Nanobody variants against a DUF4440 domain-containing protein

The target is a DUF4440 domain-containing protein from Gammaproteobacteria: MEIFKELKELEESLWIETTRFDHTYMNNILDPDFFEFGRSGKIYSRSEVLSHEYQEILAKIPLENFKVHNISHSVKQVTYISEVGKEKLRANRNSIWILKRNKWLLKFHQGTPCF

The starting nanobody, numbered sequentially along its chain: EVQLVESGGGLVQPGGSLRLSCAASGFNFGNYYMSWVRQAPGKGLEWIGVIGLLGTTDYNPSLKSLVTISRDNSKNTLYLQMNSLRAEDTATYYCARSEPNRSSVSLLGMDIWGQGTTVTVSS

Computed backbone of the complex, before any changes:
């Protein structure tokens, strides 16, 4: 699969309840050292992200303004705007994906509210 | 038991259409990428295309105009729609599973394969 399409699908899977709250799925795609700056400004560890209880996300798919930025052969940055929930809360998003042993892993995610 | 079973093969006239199915069991179908691969008699494996968890597809450029891959996660079923079939499309057609974040460039990344279903295009 083309790299743009692959990373877009992987990133969007973080916003779909059936993949986001599947522990086995998320455990497979999160880098061992994954962490996240949440839109609230809180830092979330890998284990905290894996332990979140099911809840509706109601994210707008496809992700708006989705772009893949080349950092290196094995490191890609994706950026987009998320819109979630009935309130349609928006945030600027940034994720770092790394290629290890022929698999893309999410290394870092950040959200920043956009008003 | 993890299992993939293809069906829908058979004899079809040149110019005809055919839809193949691949029934999956024994694993969480919605968490895997699914591919179609074919092998013409006496030839090597030819990748047809892949479908991701959310329905994103990518195809062999030489086959893109002839095929459509779809999936129905509620039925644990993968589909291959083939149109405008030609004699050279005669082959055994396999479905295969791969991990969702695996690079798409290698047939070696497909960990479970079906037994195949045979399509014969002949007048």
């Amino acid at each position: 699969m083309e790299i743009f399409k692959e990373l877009k699908e992987l990133e969007e899977s973080l916003w779909i309840e059936t993949t986001r709250f599947d522990h086995t799925y998320m455990n497979n795609i999160l880098d061992p050292d994954f962490f996240e700056f949440g839109r609230s400004g809180k830092i979330y560890s890998r284990s905290e992200v894996l332990s979140h209880e099911y809840q509706e996300i109601l994210a707008k798919i496809p992700l708006e303004n989705f772009k893949v930025h080349n950092i290196s052969h094995s490191v890609k940055q994706v950026t987009y705007i998320s819109e979630v929930g009935k309130e349609k809360l928006r945030a600027n998003r940034n994720s770092i994906w790394i290629l290890k042993r022929n698999k893309w892993l999410l290394k870092f995610h950040q959200g920043t509210p956009c008003f | 038991e993890v299992q993939l079973v293809e069906s829908g093969g058979g004899l079809v006239q040149p110019g005809g259409s055919l839809r193949l199915s691949c029934a999956a069991s024994g694993f969480n179908f919605g968490n895997y990428y699914m591919s179609w691969v074919r092998q013409a008699p006496g030839k090597g494996l030819e990748w047809i295309g892949v479908i991701g968890l959310l329905g994103t597809t990518d195809y062999n450029p030489s086959l893109k105009s002839l095929v459509t891959i779809s999936r129905d996660n509620s039925k644990n079923t993968l589909y291959l729609q083939m149109n405008s079939l030609r004699a050279e499309d005669t082959a055994t057609y396999y479905c295969a599973r791969s991990e969702p974040n695996r690079s798409s460039v290698s047939l070696l990344g497909m960990d479970i394969w079906g037994q195949g279903t045979t399509v014969t295009v002949s007048s």

All structures and binding effects below are computed predictions, not experimental measurements.

1. The first mutation is Asp58Ile in the binder's CDR2. The aspartate forms a salt bridge with target Lys5, hydrogen-bonds to the Glu2 backbone and rests against Met1. Relative to the starting design, our first incumbent, Asp58Ile is likely very detrimental to binding. The variant has no reliable pose, plausibly because isoleucine can supply neither polar interaction.

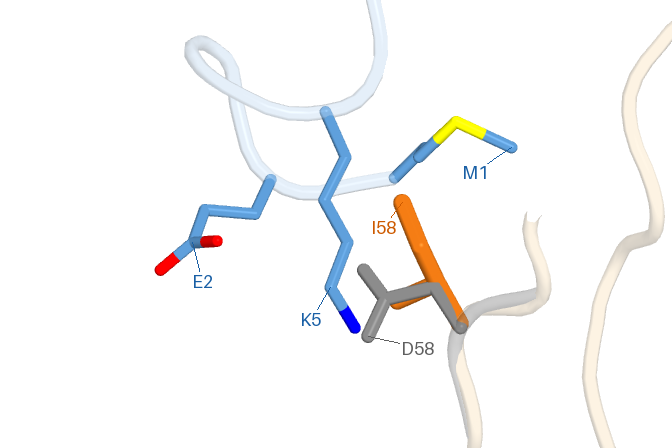
Asp58Ile on the incumbent's pose, with the old side chain gray, the new one orange and target Met1, Glu2 and Lys5 blue. Dashes in these pictures mark polar contacts in a single prediction; the text follows the consensus of the predictions, so the two can differ.

2. Leu54His changes a CDR2 residue that lies against target Glu9, Glu12 and Ile16 and bonds to Glu9 through its backbone. The variant seems, in prediction, to bind less strongly than the incumbent. Its placement is uncertain, but a polar ring probably suits Ile16 and the glutamates' carbon stems less well than leucine does.

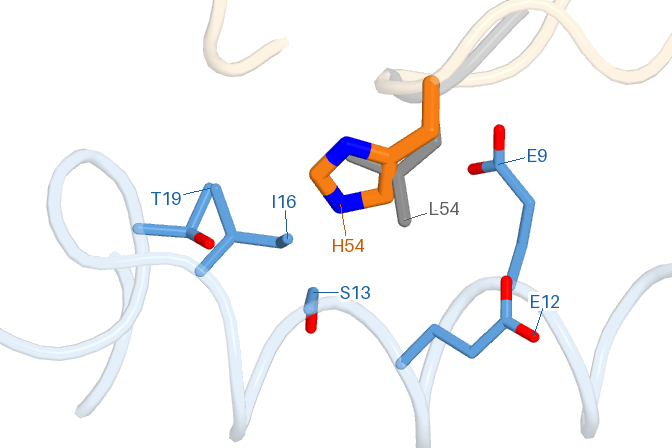
Leu54His on the incumbent's pose, near target Glu9, Glu12 and Ile16.

3. Asp111Ala removes a CDR3 charge that has no steady contact with the target. It appears inconsequential for predicted binding and is not kept. Alanine makes no steady contact either, and the hydrogen bonds gained and lost elsewhere may simply offset each other.

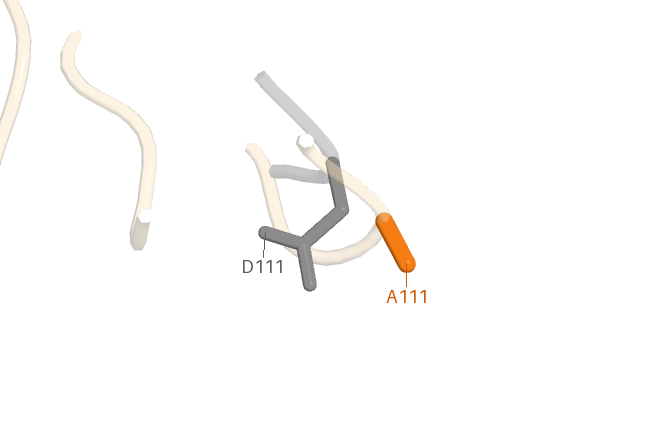
Asp111Ala, with no target residue close enough to draw.

4. This round pairs Asn101Tyr and Ser104Thr in CDR3. Asn101 nestles among target Leu10, Ile29 and Lys103 and hydrogen-bonds to target Asn28 and Trp104, while Ser104 only grazes target Met1 and Glu6. The pair is predicted to be neutral for binding, and the incumbent stays. The nanobody docks differently, however, with Tyr101 bonding to target His52 and Thr104 brushing Gln55, so the tie does not show that tyrosine fits the original site.

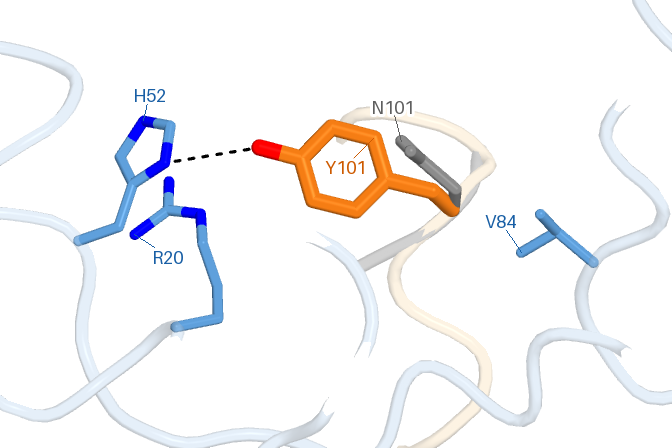
Asn101Tyr near target Arg20, His52 and Val84, with the incumbent laid onto the new pose.

5. Asp58Leu and Asn101Leu replace the binder residues that bond to target Lys5 and Trp104, respectively. This variant is expected to bind far less strongly than the incumbent. No dependable pose emerges. Losing Asp58 could be enough, judging by round 1, but the two effects cannot be separated.

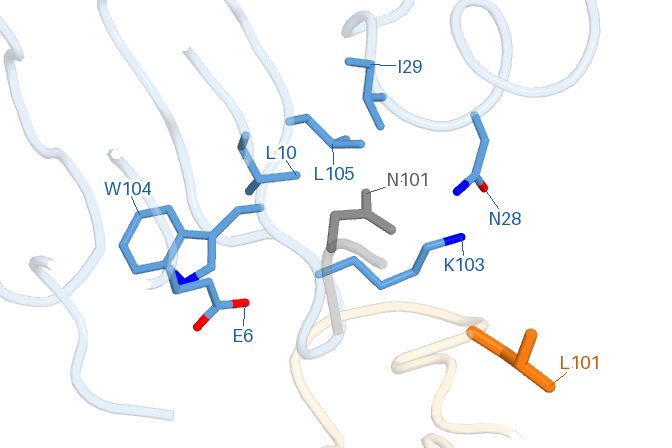
Asn101Leu on the incumbent's pose, near target Leu10, Asn28, Ile29 and Trp104.

6. Ser104Leu enlarges the CDR3 serine that skims target Met1 and Glu6. It appears detrimental to modelled binding. With no trustworthy pose, contacts cannot explain why, though leucine may be too bulky here.

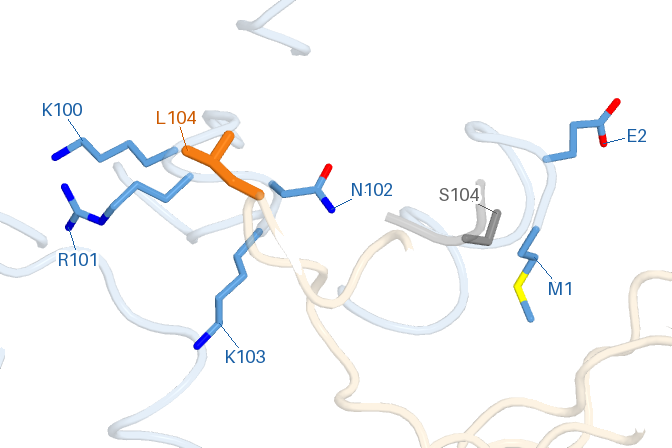
Ser104Leu on the incumbent's pose, near target Met1, Glu2 and Lys103.

7. Ser103Asp alters the neighboring CDR3 residue, which touches target Asn102 and shares a backbone hydrogen bond with it. Relative to the incumbent, it is likely detrimental to binding. The complex is poorly defined. One possibility is that a carboxylate is costly to accommodate against this target loop.

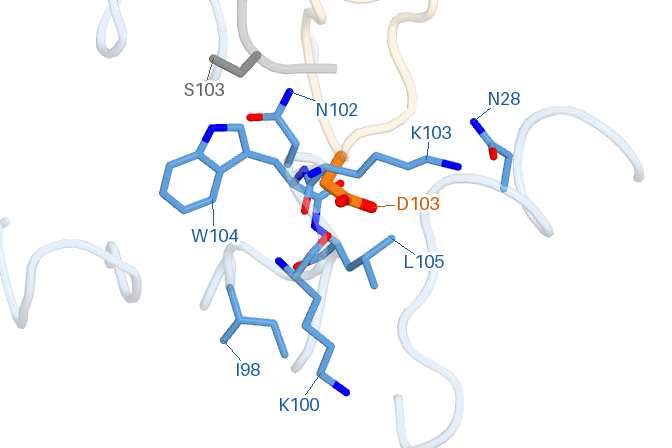
Ser103Asp on the incumbent's pose, near target Asn102, Lys103 and Trp104.

8. Tyr33Asp replaces a CDR1 ring that leans on target Met1. The prediction is that this variant binds less strongly than the incumbent. It finds no clear docking position. Aspartate presumably gives up nonpolar packing while bringing negative charge toward target Glu6 and Glu9.

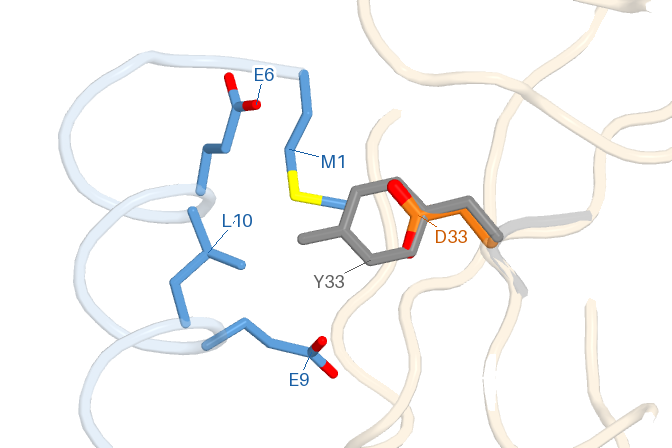
Tyr33Asp on the incumbent's pose, near target Met1, Glu6 and Glu9.

9. Thr56Arg changes a CDR2 residue that sits against target Lys5 and Glu9, bonding to Glu9 through both backbone and hydroxyl. It appears highly detrimental to computed binding. No convincing pose shows a salt bridge to Glu9. Arginine lacks the hydroxyl and is probably too long for this spot, where Lys5 may also repel it.

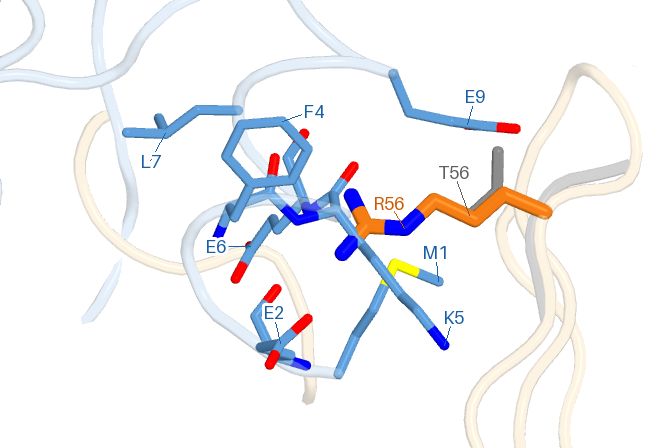
Thr56Arg on the incumbent's pose, near target Lys5, Glu6 and Glu9.

10. Tyr33Lys comes with Pro100Gly, changing the tyrosine on target Met1 and a CDR3 proline on target Tyr25. The pair is likely detrimental to binding relative to the incumbent. The new contacts are unresolved. Both mutations remove packing surface and glycine may loosen the loop, so either could be responsible.

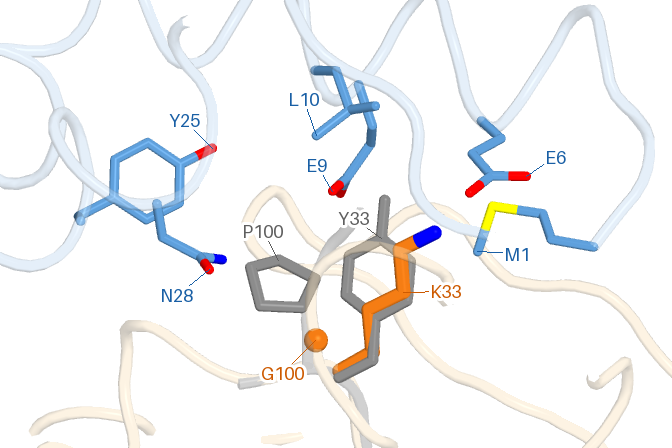
Tyr33Lys and Pro100Gly on the incumbent's pose, near target Met1, Glu9 and Tyr25.

11. Asn101Tyr now comes alone, replacing the asparagine bonded to target Asn28 and Trp104. The variant seems, as modelled, to bind about as strongly as the incumbent, which remains the starting design. The pose shifts again, with Tyr101 against target Trp15 and bonded to Glu36. Two different placements suggest that asparagine helps specify the original one.

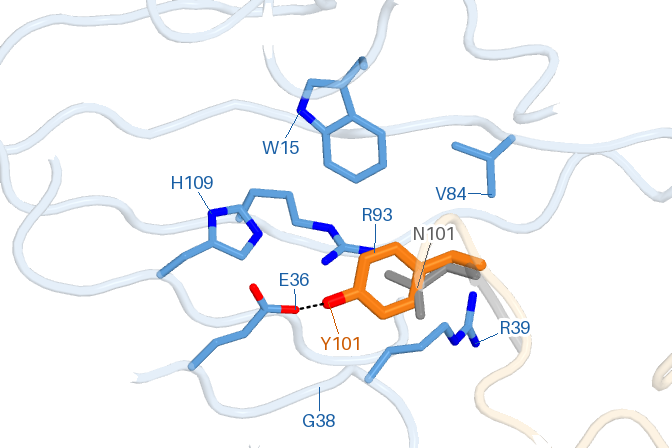
Asn101Tyr near target Trp15 and Glu36, with the incumbent laid onto the new pose.

12. Asn31Ala trims a CDR1 residue that hydrogen-bonds to target Asp22 and touches Tyr25. It appears highly beneficial to predicted binding, and the variant becomes the incumbent. Ala31 keeps the Tyr25 contact, while binder Asn28 and Ser103 gain bonds to the backbones of target Thr18 and Asn102. Some CDR2 contacts with target Glu2, Lys5 and Glu9 disappear. A methyl group may sit better against the aromatic ring than an amide that must shed water.

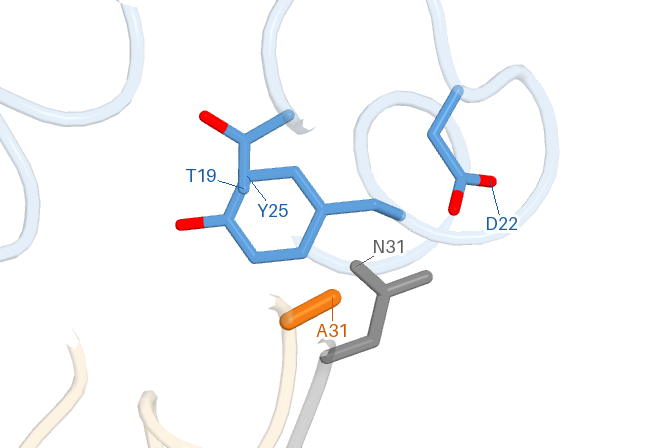
Asn31Ala beside target Thr19, Asp22 and Tyr25.

13. Leu53His changes a CDR2 leucine that also lies on target Tyr25, with its backbone bonded to Glu9. Relative to the new incumbent, it is likely very detrimental to binding. The variant cannot be placed with confidence. As at position 54, histidine is probably a poor substitute for aliphatic packing.

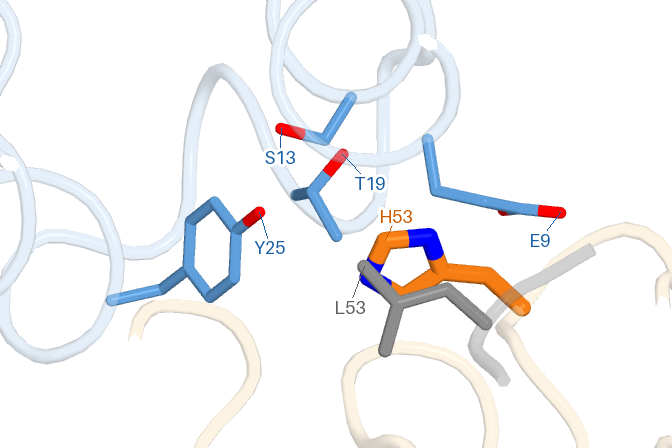
Leu53His beside target Glu9, Ser13, Thr19 and Tyr25.

14. This round combines Asn28His and Ser103Pro. Binder Asn28, in CDR1, bonds to target Thr18 and Asp22, while Ser103 touches target Leu99 and bonds to Asn102. The variant is expected to bind about as strongly as the incumbent and is not kept. His28 retains the Asp22 bond and rests against Thr18. Pro103 loses the Asn102 bonds but contacts target Leu99, Asn102 and Trp104. Added packing may compensate for lost hydrogen bonds, although one mutation could be masking the other.

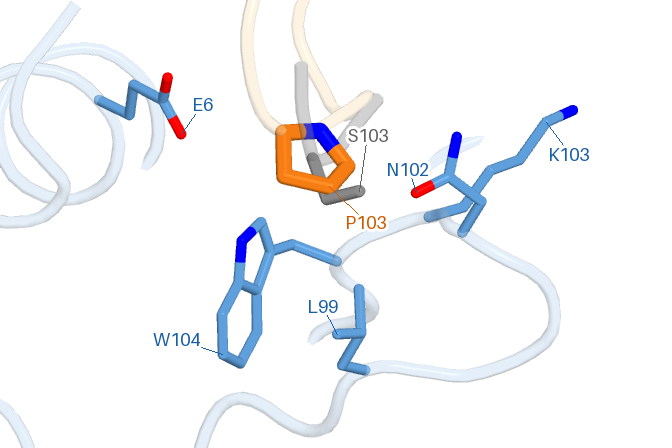
Ser103Pro beside target Leu99, Asn102 and Trp104.

15. Gly52Leu adds a side chain where CDR2 scarcely reaches target Met1 and Glu9. It appears beneficial to modelled binding and is carried forward. Leu52 presses against both residues, while binder Tyr33 loses its Met1 contact. Leucine probably fills a gap and takes over some of the tyrosine's packing.

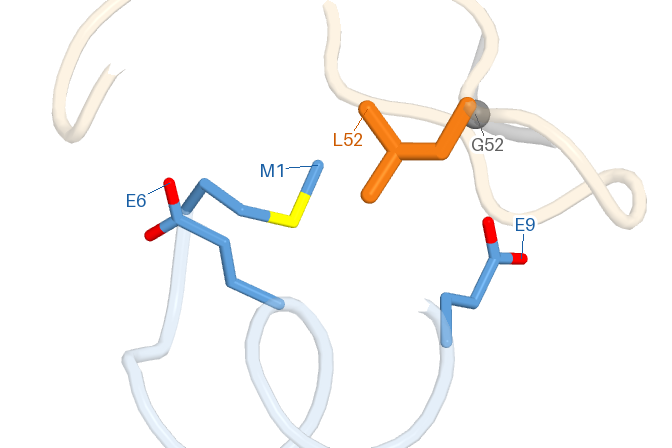
Gly52Leu beside target Met1, Glu6 and Glu9.

16. Leu54Asp and Thr56Leu alter two residues bonded to target Glu9. Leu54 also covers target Glu12 and Ile16, and Thr56 now touches Met1 and Lys5. Relative to the incumbent, the pair is likely very detrimental to binding. No settled pose results. Asp54 may repel the glutamates and Leu56 has no hydroxyl to offer Glu9, but their separate costs are unknown.

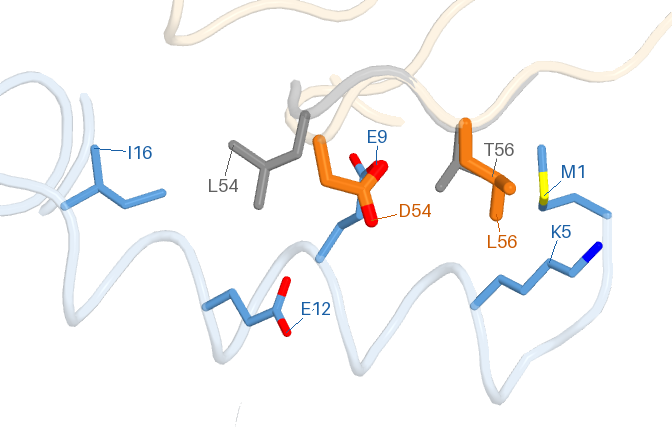
Leu54Asp and Thr56Leu on the incumbent's pose, near target Lys5, Glu9, Glu12 and Ile16.

17. Thr56Ser shortens that same Glu9 partner, and Met110Leu changes a CDR3 residue with no lasting target contact. The variant is predicted to bind more strongly than the incumbent and replaces it. Ser56 keeps the bonds to target Glu9 and the Lys5 contact but no longer touches Met1, while Leu110 stays off the interface. Serine may fit more easily, or leucine may help support CDR3. The contacts do not settle which matters.

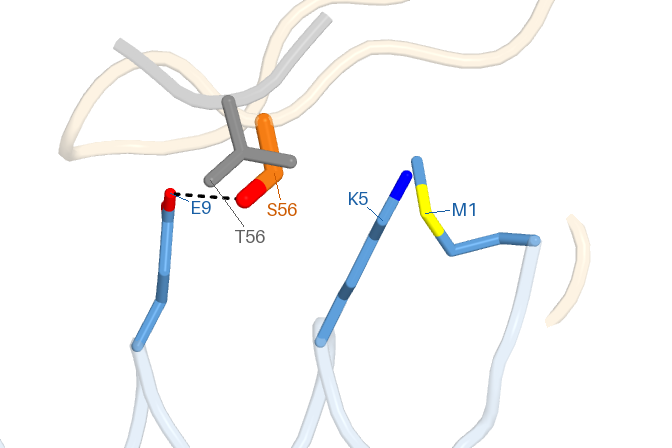
Thr56Ser beside target Met1, Lys5 and Glu9.

The best design overall carries Asn31Ala, Gly52Leu, Thr56Ser and Met110Leu. It has a confidently modelled interface and is predicted to bind far better than the start.

Its sequence is: EVQLVESGGGLVQPGGSLRLSCAASGFNFGAYYMSWVRQAPGKGLEWIGVILLLGSTDYNPSLKSLVTISRDNSKNTLYLQMNSLRAEDTATYYCARSEPNRSSVSLLGLDIWGQGTTVTVSS

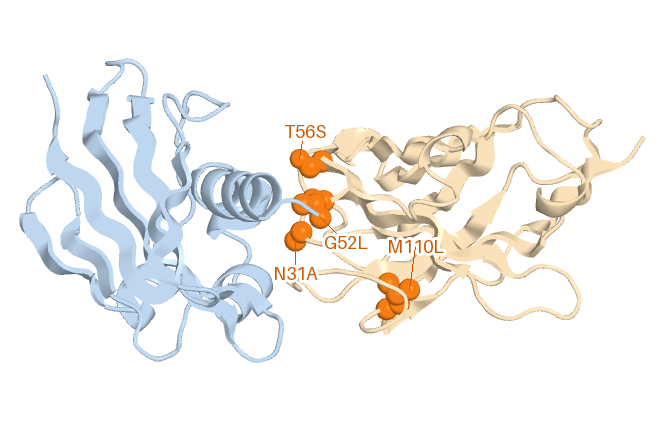
The final complex, with the target pale blue, the binder pale orange and side chains that differ from the start as orange spheres.

For this target, the predictions favor a CDR2 that grips target Glu9 with the backbone of residues 53 to 56 and a small hydroxyl side chain at 56. Around it they favor leucines at 52, 53 and 54, covering target Met1, Tyr25 and Ile16, respectively. They also prefer aspartate at 58, although in the final model it engages target Met1 rather than Lys5.

On either side, they favor a small nonpolar residue at binder position 31 against target Tyr25, and a hydrogen-bond donor at 28 for target Asp22. Binder Asn101 seems to hold the pose through target Asn28 and Trp104, supported by Pro100 and an uncharged residue at 103. The predictions argue against histidine at binder positions 53 or 54, bulky residues at 56, aliphatic ones at 58, charge at 33, aspartate at 103 and leucine at 104.